Engineer: The target is an SCP2 domain-containing protein from an Acidobacteriota bacterium, possibly just one domain of it: MNPTAANVQGNADLAFPSFSKRAARRMIQRAFVLAGRDRNVRQHTRSARIATLWVLEDWEFDWTVILDRGRVSIERRPVKRPDLTLTWPSAAGFFRLIEAGGDAEAEIKREGDPAAWAKARPLLHAFCTCLRQVLADPVDENGVSLV

The starting design is a 94-residue minibinder: MSREEEVRALGRRADELLAEYAASKLSFRETVARFRDRLRPIIRALFMREIYSGGDPAVEAEVEREFRRLKRRYYRFVRRLQRRARRLQRRARQ

The predicted pose of the binder on its target:
Amino acid sequence: MNPTAANVQGNADLAFPSFSKRAARRMIQRAFVLAGRDRNVRQHTRSARIATLWVLEDWEFDWTVILDRGRVSIERRPVKRPDLTLTWPSAAGFFRLIEAGGDAEAEIKREGDPAAWAKARPLLHAFCTCLRQVLADPVDENGVSLV
Amino acid sequence: MSREEEVRALGRRADELLAEYAASKLSFRETVARFRDRLRPIIRALFMREIYSGGDPAVEAEVEREFRRLKRRYYRFVRRLQRRARRLQRRARQ
């Protein structure tokens, strides 16, 4: 890029803050990363080896989140047989609960192993907290805007 | 207040913010950075109004109109600031 003739619309530092489903997907993924660093989540998942599938149904978004001995990771491809599937039927309901500071458990459909749910539950709570923070300040690890 | 009116009110808040930064005496980069930071929650609120509409076509249309309008004004404003900064830099060298 020529530094003396930079294109305003092509420069991320100057770009209009565009919120979209794609940006929301990035913000949700960022929230999982942050939630995985939570001390309580790490303590409760120290003995876990479970694959979870998290679904935002009406937007057709999903994330495969692996809980492995205190580590949380996100896989590119859906796991074929997850130990637990957590589904929100509605994006509107999901974001309303997140913004209200509430617990998203009330509107979530849970399918799978009850023992896997017991291990994943702290991650859900940390995720909700982290997502509220990311929605307020949507940046990645390098401070680059996610919107 | 109707949901469409709430969308338009958010657009007006963005217009007021733009007017505030139009009078900025800060550098080009500082002005844009601060304006973007303060604009972001307003644009997020517009996005949330669209989400909460539950697919209401009138609300979706109003949000889309405001996004397009504000985006156009934003880039016009940023380009104007950039031209001013270049003129001031040139005069300072003379």

How does it sit?

Analyst: All structures and outcomes here are computed, and real binding may differ. The binder's second and third helices surround a target loop running through L14, A15, F16, P17 and F19. Binder L39, I43, L70, K71, Y74 and Y75 all touch its F16. Farther along the second helix, M48, I51 and Y52 meet a largely hydrophobic target patch around W59 and F95.

Engineer: Would the binder substitutions I51->M and Y74->H be worth keeping?

Analyst: No, predicted binding declines sharply, with no reliable placement. I51 sits against target W59, A92 and F95, while Y74 covers target L14 to F16 and hydrogen-bonds to the L14 backbone. A longer methionine or a smaller, more polar histidine could each disturb that fit.

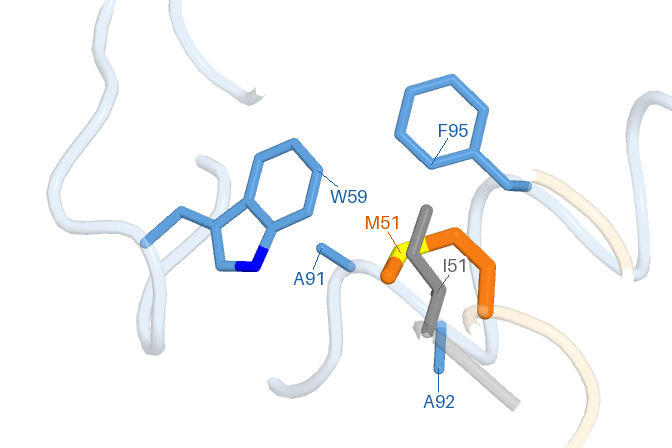
I51->M beside target W59, A91, A92 and F95, with the old side chain gray, the new one orange and target residues blue. The close-ups each come from a single predicted structure, whose polar contacts are dashed; the text counts only contacts that most of the models share.

Engineer: Gain, loss or no change from Y52->R with Y75->R?

Analyst: A large predicted loss, and the pose is uncertain. Y52 contacts target F95 and R96; Y75 contacts target V8, Q9, A15 and F16. Positive charge may suit neither spot, but the effects cannot be separated.

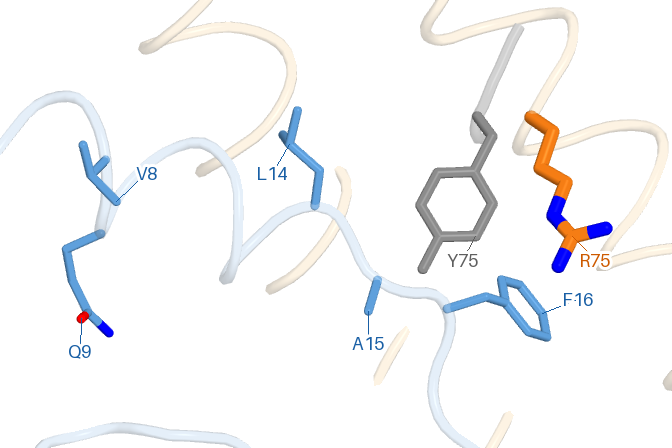
Y75->R near target V8, Q9, L14, A15 and F16.

Engineer: Do F28->Y and Y75->L strengthen the hold?

Analyst: No, modelled binding stays roughly level. Y28 trades packing on target L14 for a hydrogen bond to target D13. L75 gives up tyrosine's contacts but reaches target L14, so the rearrangements may offset each other.

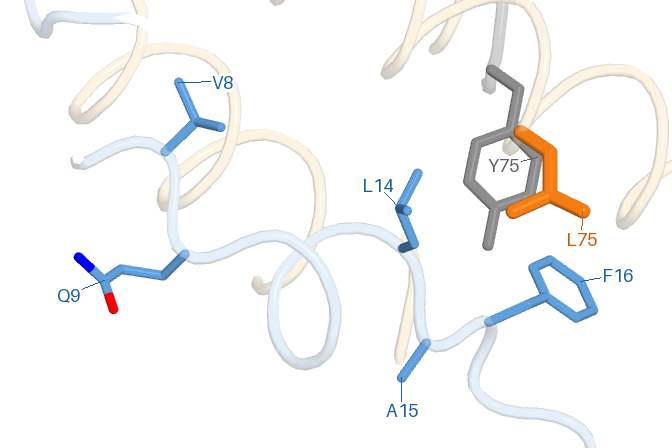
Y75->L near target V8, Q9, L14, A15 and F16.

Engineer: What about R44->Y: tighter, looser or the same?

Analyst: Looser, by prediction. Tyrosine keeps the contact with target F19 and the hydrogen bond to target L135's backbone, but stops packing against L135. Binder M48 also loses target F95 and E99. A rigid ring seems to fit less well than a flexible chain.

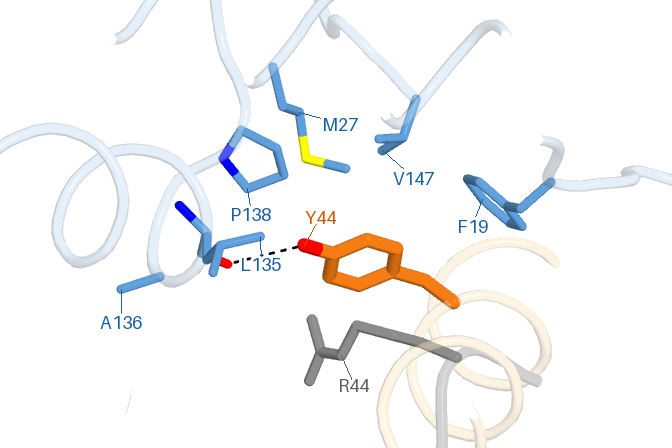
R44->Y among target F19, M27, L135, A136, P138 and V147.

Engineer: Does the binder do better with F67->L and Y74->D?

Analyst: No, it is predicted to be far worse, without a dependable pose. F67 only grazes target F16, whereas Y74 covers three loop residues. Replacing that ring with a short acid is the likelier cause, though unproven.

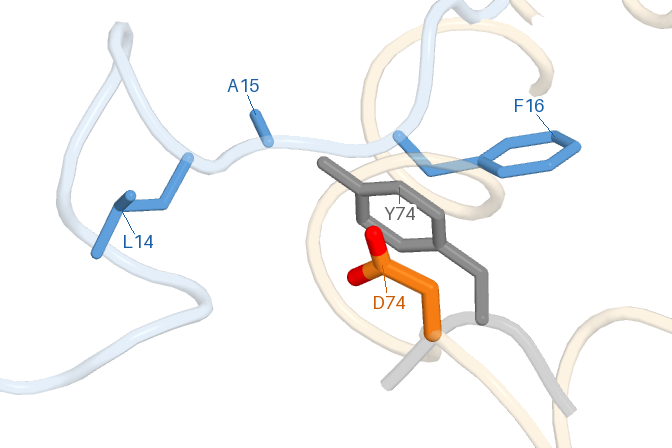
Y74->D laid onto the earlier pose, beside target L14, A15 and F16.

Engineer: Are I51->M and Y75->T worth adopting together?

Analyst: No, expected binding falls steeply, and no clear pose emerges. Threonine probably cannot span target V8 to F16 as Y75 does. Both methionine variants fare badly, but each also removes a tyrosine from the target loop.

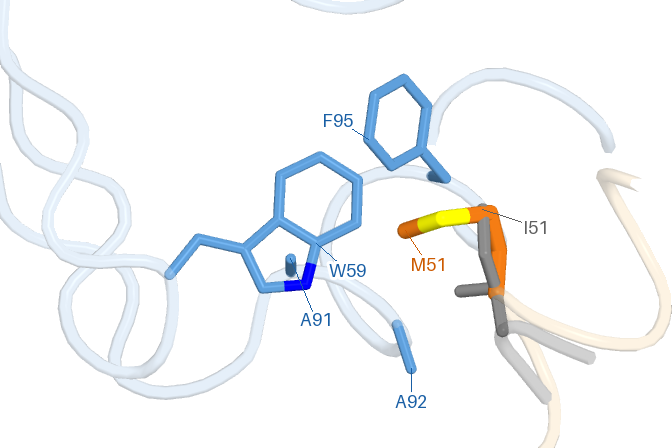
I51->M beside target W59, A91, A92 and F95.

Engineer: Is I51->V a gain, a loss or neither?

Analyst: A predicted gain, making this variant the incumbent. Valine keeps target W59 and contacts A91 in place of A92 and F95. Being one carbon smaller, it may nestle more easily into the patch.

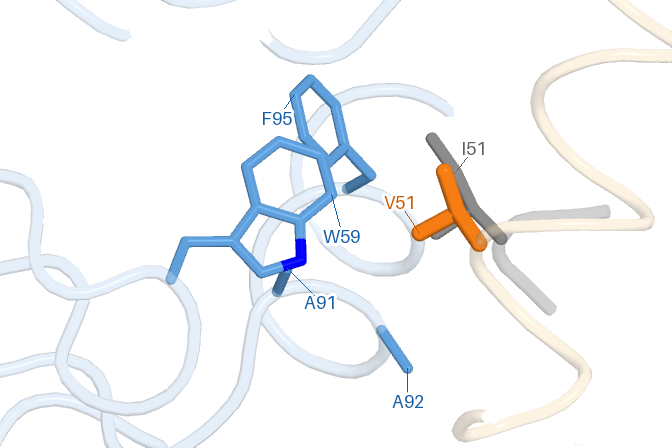
I51->V beside target W59, A91, A92 and F95.

Engineer: Does R29->E strengthen binding?

Analyst: No, the prediction hardly moves, so the incumbent stays. R29 only brushes target P3 and D13. Glutamate rests against P3, and a few contacts form elsewhere without evident benefit.

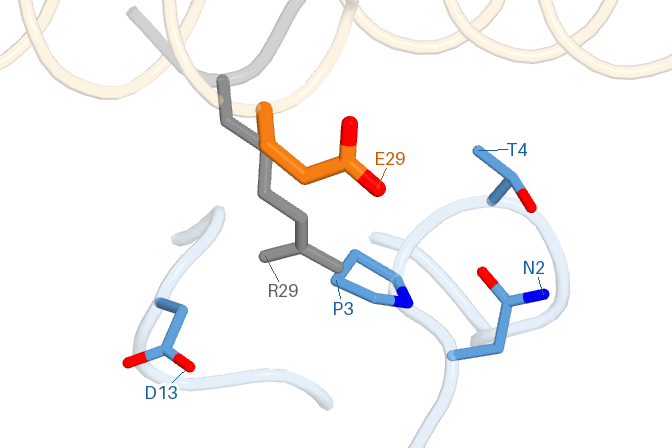
R29->E near target N2, P3, T4 and D13.

Engineer: And your verdict on R29->E with L70->D?

Analyst: Much looser in the model, with no trustworthy placement. Since R29->E alone is neutral, suspicion falls on L70, which lies against target F16.

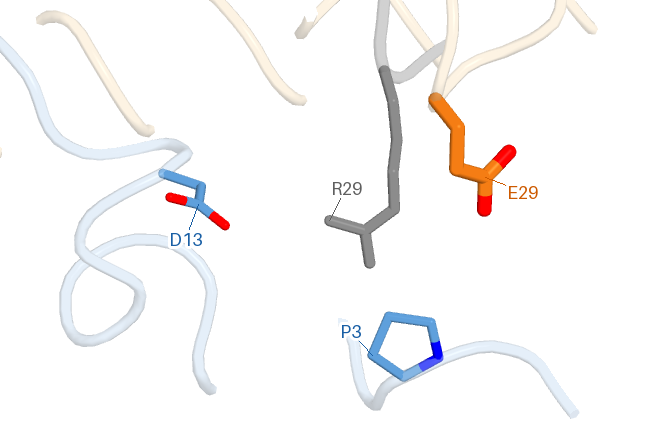
R29->E laid onto the earlier pose, near target P3 and D13.

Engineer: Is binding better with L70->D alone?

Analyst: No, it is again predicted to be far worse, with an uncertain pose, so this substitution suffices. Aspartate presumably removes hydrophobic cover from target F16 and puts a charge where it is costly to bury.

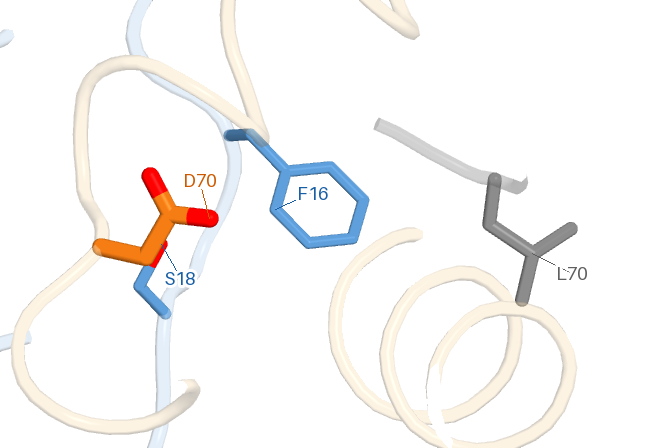
L70->D laid onto the earlier pose, near target F16 and S18.

Engineer: Would Y52->L with L70->D be worth keeping?

Analyst: No, computed binding drops heavily and the placement is unresolved. The incumbent's Y52 touches target A92, F95 and R96 and hydrogen-bonds to E99, but L70->D is so damaging that we learn little about replacing it.

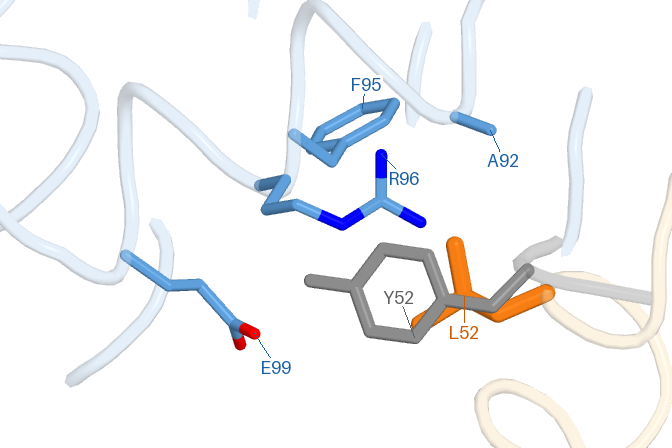
Y52->L laid onto the earlier pose, near target A92, F95, R96 and E99.

Engineer: Gain, loss or no change from Y52->L with F67->M?

Analyst: A modelled gain, and both enter the incumbent. L52 keeps target A92, F95 and R96, so the lost hydrogen bond to E99 appears dispensable. M67 skims target F16 and F19, as phenylalanine does. The contacts do not explain the gain or apportion credit.

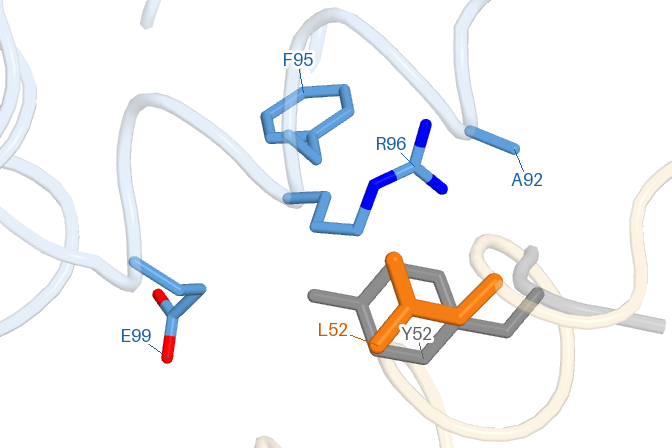
Y52->L near target A92, F95, R96 and E99.

Engineer: Do V51->I and R86->Q firm up the hold?

Analyst: No, predicted binding weakens. Isoleucine keeps target W59 and F95 but loses A91, and binder F47 loses target K21. Position 86 gives up only a glancing touch on target T4. This fits the earlier preference for valine, although two things change.

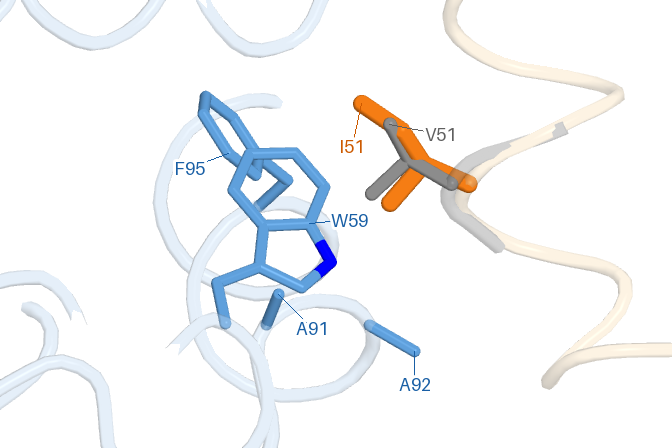
V51->I beside target W59, A91, A92 and F95.

Engineer: Tighter, looser or the same with R29->A?

Analyst: About the same, as computed. Alanine drops arginine's faint contacts with target M1, N11 and D13, which apparently contribute little.

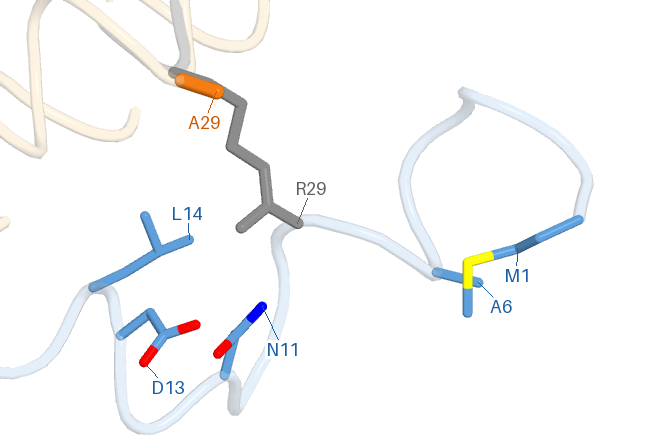
R29->A near target M1, A6, N11, D13 and L14.

Engineer: Does it bind better with R44->K and M48->A?

Analyst: No, far worse in the prediction. Lysine keeps target F19 and L135 but loses the salt bridge that the incumbent's R44 makes with target E99. Alanine forfeits methionine's packing against target F95, E99 and L135, probably leaving a gap.

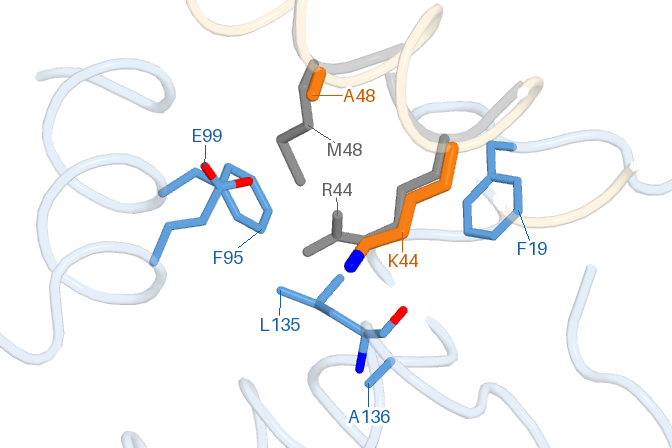
R44->K and M48->A among target F19, F95, E99, L135 and A136.

Engineer: Would R44->K with K71->W be worth adopting?

Analyst: Not especially; expected binding barely changes. Here K44 keeps the salt bridge to target E99 but loses the hydrogen bond to target L135. W71 retains target F16 and adds N2. Lysine thus seems tolerable, pointing to M48->A in the previous loss, unless tryptophan compensates.

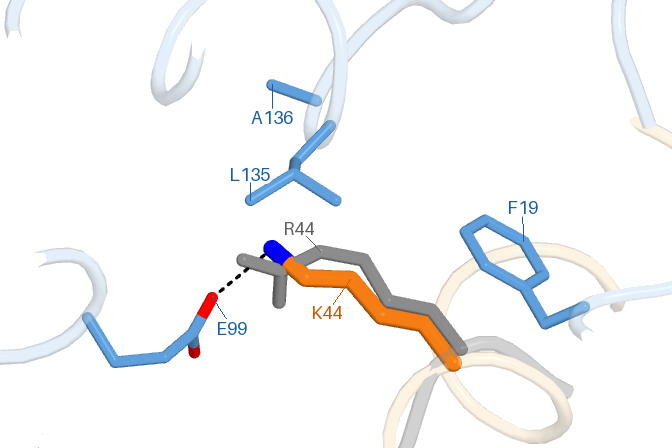
R44->K near target F19, E99, L135 and A136.

Engineer: Gain, loss or no change from R29->E with V78->T?

Analyst: A predicted gain, so both join the incumbent. E29 just grazes target L14, and T78 touches target V8 as valine does. Binder R36 gains packing on target P17 and hydrogen bonds to target S145 and the A12 backbone, while binder F28 and F47 each lose a contact. The benefit may be indirect. R29->E is neutral in an earlier design, but V78->T never appears alone.

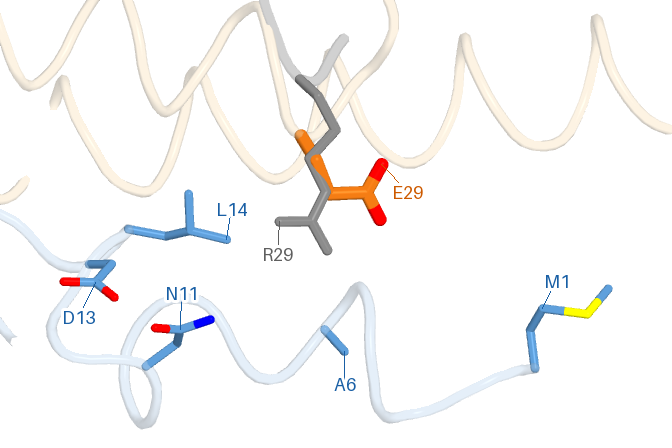
R29->E near target M1, A6, N11, D13 and L14.

Engineer: Does R86->D strengthen binding?

Analyst: No, modelled binding stays about where it is, and the incumbent stands. Neither side chain makes lasting contact with the target, and binder Q82 loses target A5 at little apparent cost.

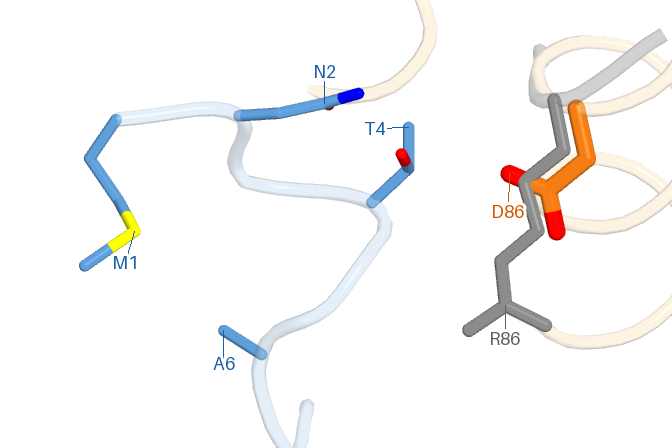
R86->D near target M1, N2, T4 and A6.

Engineer: Which design is best overall?

Analyst: The one carrying R29->E, I51->V, Y52->L, F67->M and V78->T. It has a confident modelled interface and is predicted to bind far better than the start: MSREEEVRALGRRADELLAEYAASKLSFEETVARFRDRLRPIIRALFMREVLSGGDPAVEAEVEREMRRLKRRYYRFTRRLQRRARRLQRRARQ

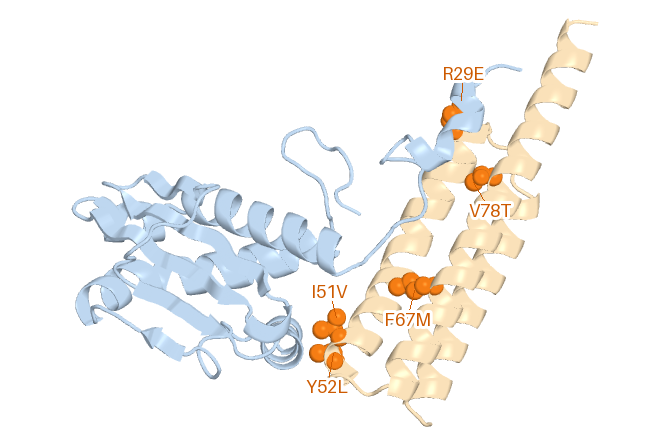
The whole final complex, with the target pale blue, the binder pale orange and side chains that differ from the start as orange spheres.

Engineer: So what does this target want from a binder?

Analyst: The predictions favor hydrophobic cover around target F16, P17 and F19, supplied by binder L39, I43, F47, L70, Y74 and Y75. Those tyrosines and R36 also hydrogen-bond to the loop's backbone. At the target's W59 and F95 patch, they favor a small branched valine at binder position 51, with methionine at 48 and leucine at 52. Position 44 appears to suit a long, flexible, positive side chain near target L135 and E99, while 29 and 86 tolerate varied chemistry.

The clearest thing to avoid is aspartate at binder position 70, followed by tyrosine at 44. On evidence from paired substitutions only, also be wary of alanine at 48, methionine at 51, and small polar or charged replacements for Y74 and Y75.